Substitutions in an antibody Fv against a MoaD/ThiS family protein

The surface this Fv covers is a stretch of beta sheet and its bordering loops on a MoaD/ThiS family protein from the Terrabacteria group. One part is polar, with three arginines and a glutamate projecting from the strands. The other is a hydrophobic patch of phenylalanine, valine and leucine.

Target sequence: MTSIELRLPSMLASAAGGSTRIRVTGETARQALDDAFARHPLLRTHLLDEEGHVREHVHLFLNEDDIRERLAAELHEGDQLVVLQQMSGGRS

Starting Fv: VH: QVQLVQSGAELKKPGSSVKVSCKASGYTFKGGSMNWVKQAPGQGLEWIGRIFLPVDHTHYNQDFKDKATLTVDKSTNTAYMELSSLRSEDTAVYYCAREKGSTLIDWGQGTLVTVSS VL: DIQMTQSPSTLSASVGDRVTITCKASENVNDFLSWYQQKPGKAPKLLIYGASKLGTGVPSRFSGSGSGTDFTLTISSLQPDDFATYYCGQNSNDPMTFGQGTKVEVK

Co-folded model of the target and the binder:
């Protein structure tokens, strides 16, 4: 089990207890996200669709890597998960 | 061994602009954020903003939103901060600092910007 | 904005002394609190992150404690290399903010 930070867009702070950063624990990015959702259920609705996929306008980075299609990615000490929304080139 | 090397001291007139560079070595710009911090003479530290390196996403302290512009050139592994419409209160040492794990783990040596008539 | 208040502003101490510096946040910052050391003419250096975790290469005489709003940096036995200014900084919410600093100087 690795403990890392999850950084959220400021518009999601209210869904995360008022902070844009929370500590999350897991061996994989999915497990770390599930840890966040257990404490902050509203985050799940904002980040994942009904089928458990990352929503189309949500981007999830593990360090430099976009992992929206790779939630099984393994976590290491010092890693950071970053959520960004509406990152299309200059739109939204 | 990560090193952040900043450009040299600048002496500027009021109303001008300055662009401070921060070149990274021992680490390729891939993940995390590069932050910029102001320290006025004899004063503490004030956060200016950050740029999230994978996609160049910026976030500014509201106090600097109309003052500072952060950019990055990944081909040269260099971050930049431009300060516009310089005034005497912009006189300070400016640091770049690499963020990892919610902390500023590596700092540049600082760039003194002096604004005087 | 989250205000960070350090105490004391200046501290006179001798080699071998136990030194304690406090940092109070105006709002809950959980454990997203770091301590930095700065010597004249030099950049700040990370000492403690996550409120209590020692930075790489930092001597074990440095320790941090606290969570939420009240935090403490302790130097168990002050060394000549430890005379410097110390800053706390929170990164729980934007903007990142720092305490005003504590200067530790020779008694």

Numbering runs sequentially along each chain, without an antibody scheme. All structures and outcomes here come from computation, and none is an experimental measurement.

In the starting model, VH Phe52, Pro54, Val55 and His57 of CDR-H2 cover the target's Phe61, Val82 and Leu84. VH Glu99 pairs with target Arg7 and Arg21, VL Asp31 pairs with target Arg23, and CDR-L3 hydrogen bonds along the target from Gly18 to Arg21. Each candidate is made from, and compared with, the best design so far, which we call the parent sequence.

The first candidate carries VL D31L, and computed binding goes down sharply. The aspartate in CDR-L1 forms a salt bridge with target Arg23, which leucine cannot do. The candidate has no reliable modelled position on the target, so the lost charge pair is a likely cause that we cannot inspect directly.

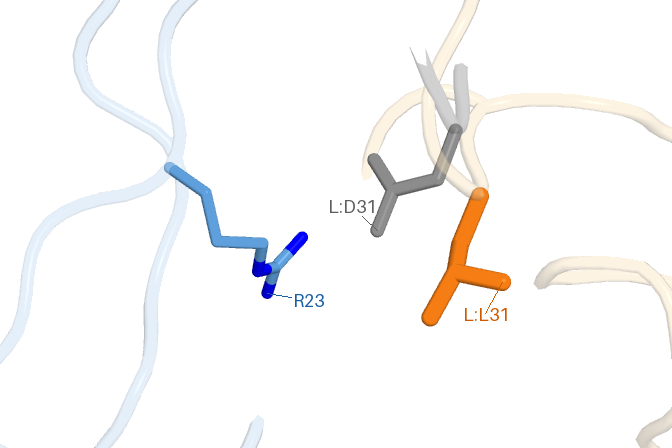
VL D31L beside target Arg23, with the old side chain in gray, the new one in orange and the target in blue. Only one of the repeated predictions is pictured each time, with dashes for its possible hydrogen bonds; the text counts only contacts that most of the models share.

Next come VH G101A and VL N91L together, and predicted binding is stronger. In CDR-H3, glycine grazes target Glu5 and Gly78, while alanine grazes only Glu5. In CDR-L3, leucine keeps the backbone hydrogen bond and packing with target Arg21 but gives up asparagine's side-chain hydrogen bond, and VH Ser102 also loses its bond to that arginine. Leucine may suit the arginine's aliphatic stem, or alanine may steady its loop, but the two effects cannot be separated. Both substitutions enter the parent sequence.

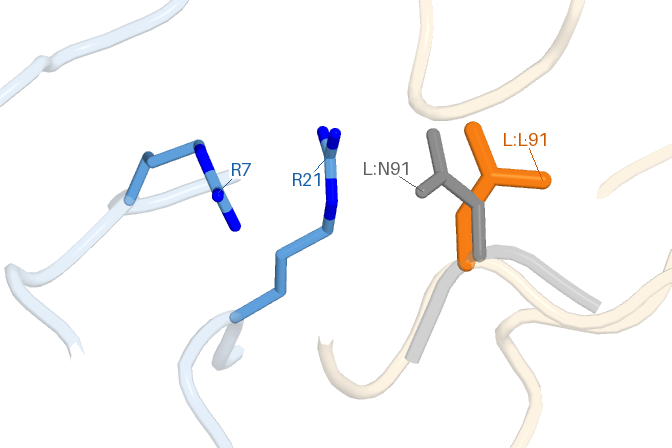
VL N91L with target Arg7 and Arg21.

VH P54F is computed to be strongly unfavorable. The CDR-H2 proline rests against target Phe61 and Glu64, and with phenylalanine there is no dependable model of the complex. The larger ring may not fit, or the loop may need proline's constraint.

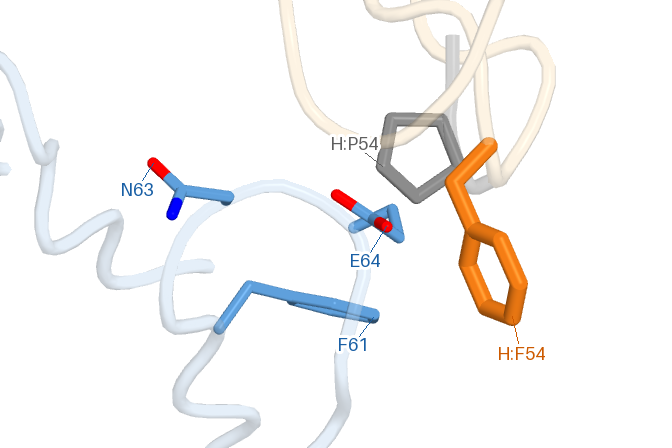
VH P54F laid onto the parent's pose, with target Phe61, Asn63 and Glu64.

With VH G32Y, the candidate underperforms in silico. Glycine in CDR-H1 just reaches target Gln80, whereas tyrosine finds no lasting partner. VH Ser102 regains its hydrogen bond to target Arg21, but VL Lys53 comes near the like charge of target Arg23. The added bulk seems to bring no contact of its own.

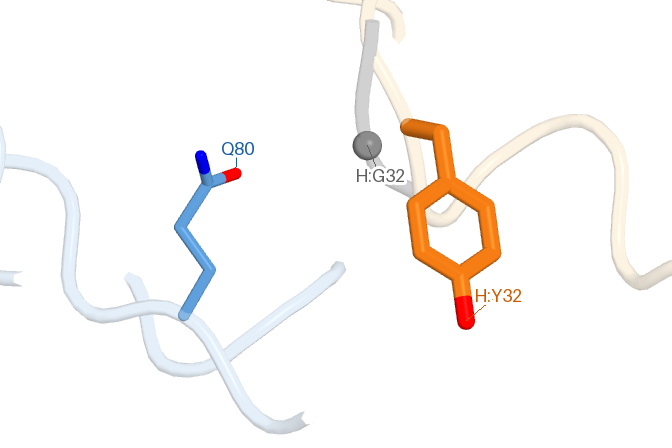
VH G32Y with target Gln80.

Combining VH F52L with VL D31M makes predicted binding much weaker. In the parent, the phenylalanine lies across target Phe61, Val82 and Leu84, and the aspartate pairs with target Arg23. The candidate shrinks the first and removes the charge of the second, and its placement becomes uncertain. Either change could be responsible.

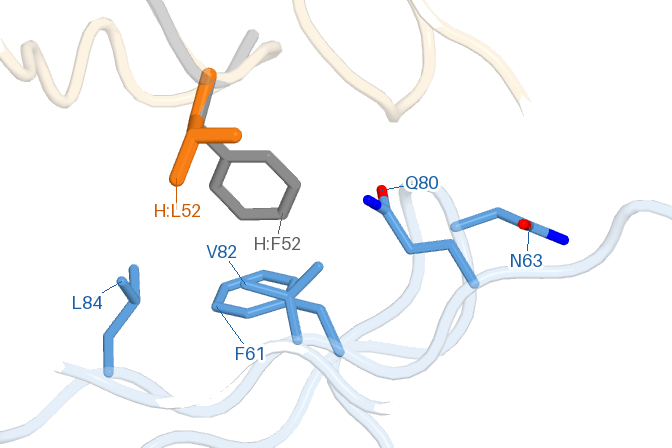
VH F52L laid onto the parent's pose, with target Phe61, Asn63, Gln80, Val82 and Leu84.

For VH P54V, computed binding goes down steeply. Valine keeps proline's contact with target Phe61 but loses Glu64, and its neighbors rearrange. VH Phe52 and Val55 both leave Phe61, the former picking up target Arg7 and the latter target His59 and Leu84, while VH His57 comes off Leu84. Since a small and a large replacement both fare badly, proline probably matters for the shape of the loop.

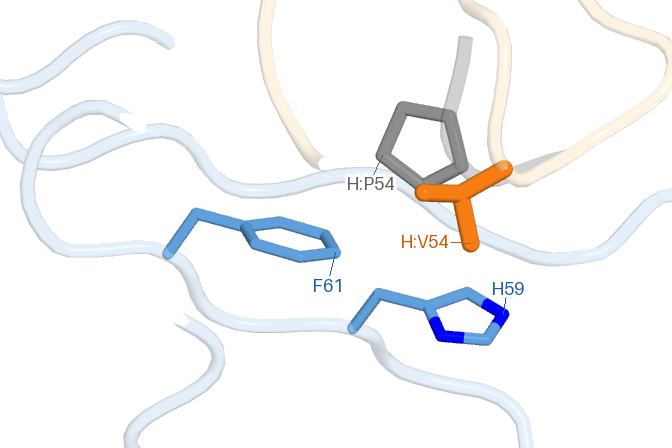
VH P54V with target His59 and Phe61, the old binder laid onto the new pose.

The pair VH V55D and VL L91N is computed to be unfavorable. The CDR-H2 valine sits against target Phe61, whereas aspartate only brushes target Leu84 and Arg91. The restored asparagine recovers its hydrogen bond to target Arg21, and the light chain adds contacts with target Glu5 and Thr20. A carboxylate beside a hydrophobic patch is plausibly costly, though the reversion may contribute too.

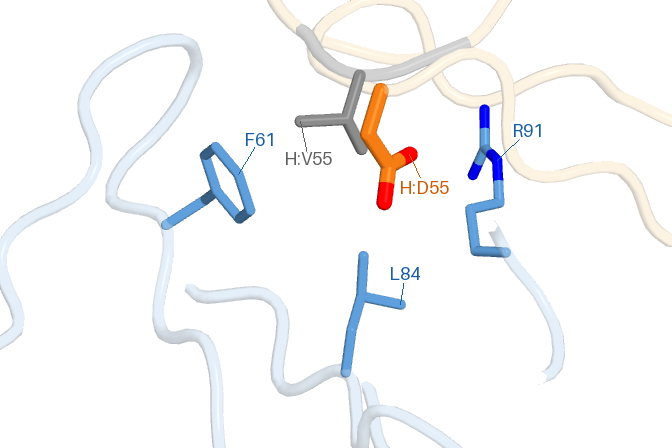
VH V55D with target Phe61, Leu84 and Arg91.

VH G31T leaves predicted binding about the same. Threonine in CDR-H1 leans on target Asn63 and Glu64, where glycine hardly reaches Glu64. Elsewhere, VL Asp94 gains a hydrogen bond to target Ser10 and VL Lys53 approaches target Arg23. The extra contact brings no net benefit, and the parent sequence keeps glycine.

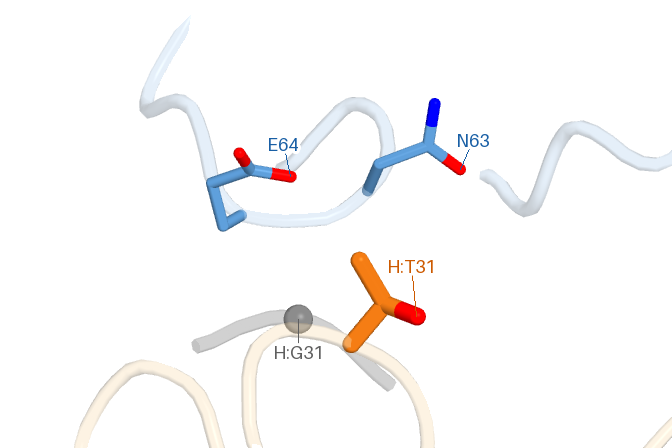
VH G31T with target Asn63 and Glu64.

A candidate with VH V55S and VL L91N underperforms in silico. Serine trades valine's packing on target Phe61 for glancing contact with Phe61 and Leu84. Asparagine again hydrogen bonds to target Arg21, this time without packing against it. Both polar replacements of VH Val55 thus loosen contact with the patch, but both come with the same reversion, so the blame remains unassigned.

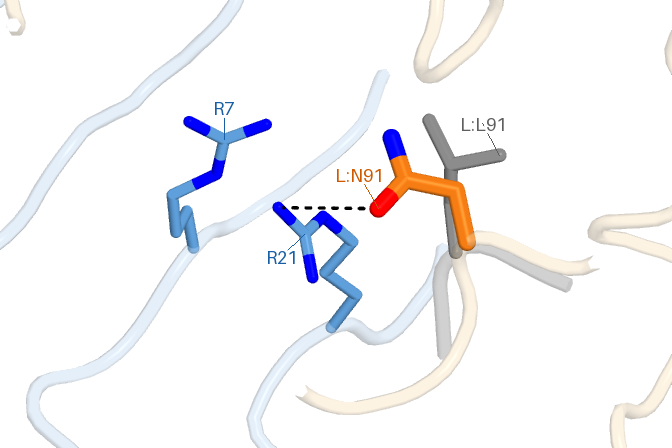
VL L91N with target Arg7 and Arg21.

With VL D31S, predicted binding is far weaker. Aspartate both packs and forms a salt bridge with target Arg23, while serine holds no consistent contact, and VL Lys53 now lies close to that arginine. A small polar side chain is apparently no substitute for the negative charge.

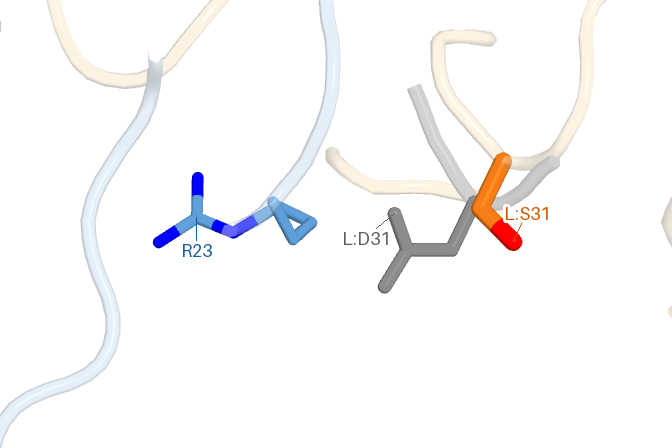
VL D31S with target Arg23.

VH S102E is computed to be roughly neutral. This CDR-H3 position keeps its backbone hydrogen bond to target Glu5. Glutamate replaces serine's side-chain bond to Glu5 with packing and adds a salt bridge to target Arg23, which also has VL Lys53 nearby. The new bridge may be offset by the lost bond and the proximity of two acidic residues. Serine stays.

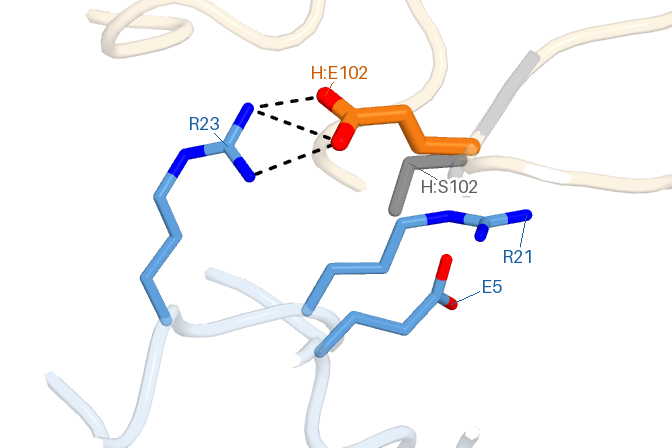
VH S102E with target Glu5, Arg21 and Arg23.

VH F52W sends computed binding down by a wide margin. Tryptophan retains target Val82 and Leu84 but contacts Arg7 in place of Phe61, and VH Pro54 loses target Glu64. The larger ring seems unable to sit as phenylalanine does, so aromatic character alone is not enough.

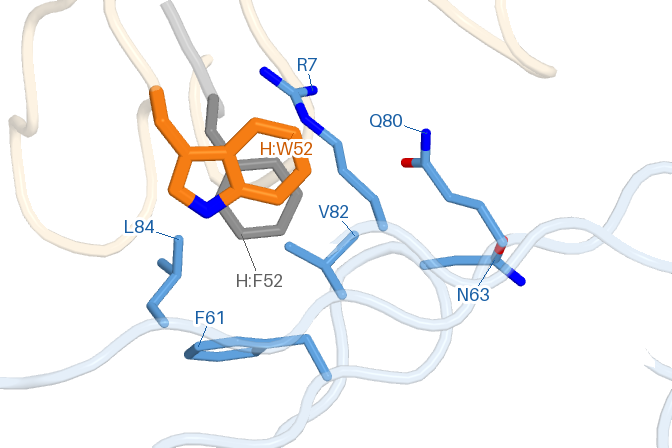
VH F52W with target Arg7, Phe61, Asn63, Gln80, Val82 and Leu84.

VL D31L, now made in the current parent sequence, underperforms heavily in silico. Leucine removes the carboxylate that pairs with target Arg23, and again the complex cannot be modelled with confidence. The two substitutions adopted since the first attempt do not compensate.

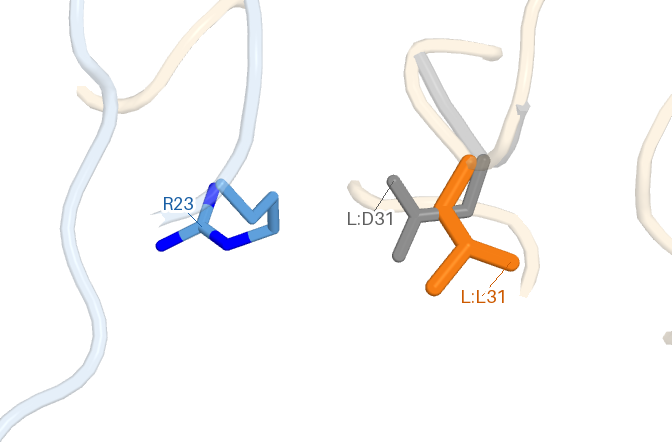
VL D31L with target Arg23.

After VH K100A, computed binding is essentially unchanged. Neither lysine nor alanine at this CDR-H3 position makes persistent contact with the target, which fits the lack of effect. The substitution is not carried forward.

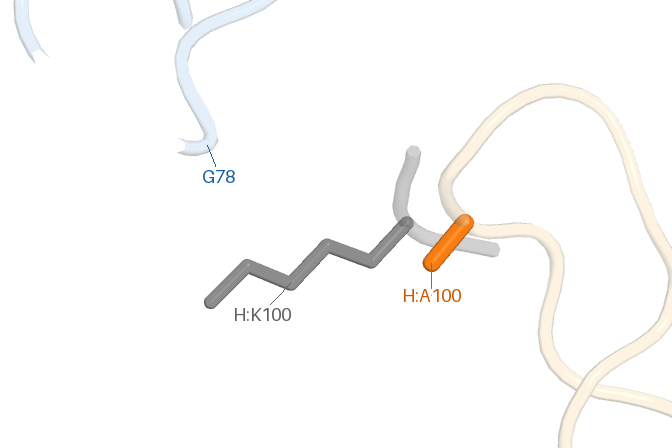
VH K100A with target Gly78.

With VH L53I, computed binding goes up. Neither side chain engages the target steadily, so direct contacts do not explain the result. VH Glu99 is no longer close to the like charge of target Glu5, although VL Lys53 moves near target Arg23. A beta-branched residue between VH Phe52 and Pro54 might help shape CDR-H2, but that is conjecture. Isoleucine joins the parent sequence.

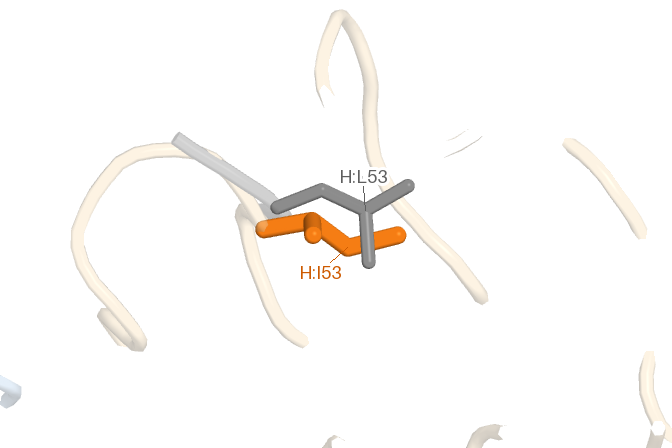
VH L53I, with no target residue close enough to be drawn.

VL D31M on its own is computed to be highly unfavorable. Methionine cannot reproduce aspartate's salt bridge to target Arg23, and no trustworthy bound arrangement emerges. Leucine, serine and methionine differ in size and polarity but all lack the charge, which is the simplest explanation for their shared outcome.

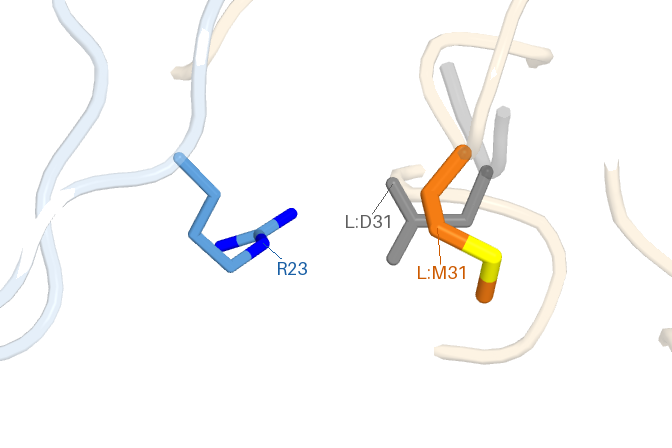
VL D31M with target Arg23.

For VH K30N, predicted binding is weaker. Lysine and asparagine at this CDR-H1 position both only skim target Glu64, so the contacts show no clear cause. Lysine may offer a longer-range attraction to the glutamate that a neutral amide lacks.

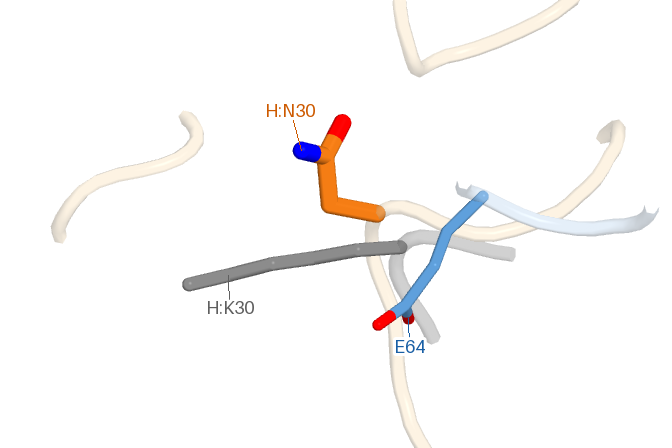
VH K30N with target Glu64.

The candidate with VH S33D outperforms the parent sequence in silico. Serine in CDR-H1 hydrogen bonds to target Arg7, and aspartate turns that contact into a salt bridge. Arg7 already pairs with VH Glu99 but also lies near the positive VH Arg50, so a second carboxylate plausibly improves the local charge balance. The substitution is kept.

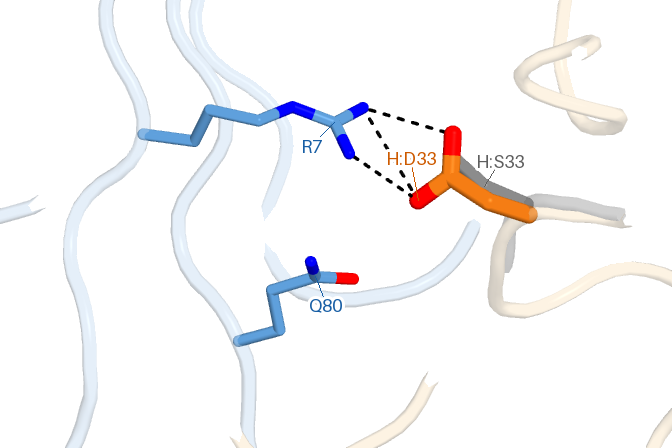
VH S33D with target Arg7 and Gln80.

That candidate is the best design overall. It carries VH S33D, L53I and G101A with VL N91L, its interface is modelled with confidence, and its predicted binding is much stronger than that of the starting Fv.

Final Fv: VH: QVQLVQSGAELKKPGSSVKVSCKASGYTFKGGDMNWVKQAPGQGLEWIGRIFIPVDHTHYNQDFKDKATLTVDKSTNTAYMELSSLRSEDTAVYYCAREKASTLIDWGQGTLVTVSS VL: DIQMTQSPSTLSASVGDRVTITCKASENVNDFLSWYQQKPGKAPKLLIYGASKLGTGVPSRFSGSGSGTDFTLTISSLQPDDFATYYCGQLSNDPMTFGQGTKVEVK

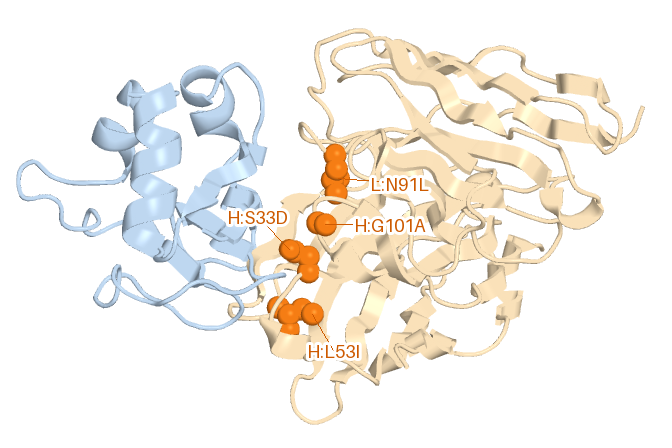
The whole final complex, with the target in pale blue, the binder in pale orange and the side chains that differ from the start as orange spheres.

On the polar side of this target, the predictions favor carboxylates placed against the arginines: VL Asp31 for target Arg23, VH Asp33 for target Arg7, and VH Glu99, which is never varied, for Arg7 and Arg21. Placement matters, since another acid at VH 102, next to target Glu5, gains nothing. They also favor VL Leu91 against target Arg21 in combination with VH Ala101, isoleucine at VH 53, and lysine over asparagine at VH 30.

Over target Phe61, Val82 and Leu84, the predictions favor a closely fitted hydrophobic CDR-H2, with phenylalanine at VH 52, proline at VH 54 and probably valine at VH 55. The changes to avoid are uncharged residues at VL 31, replacement of VH Pro54, a larger ring at VH 52, a bulky residue at VH 32 and, less certainly, polar side chains at VH 55.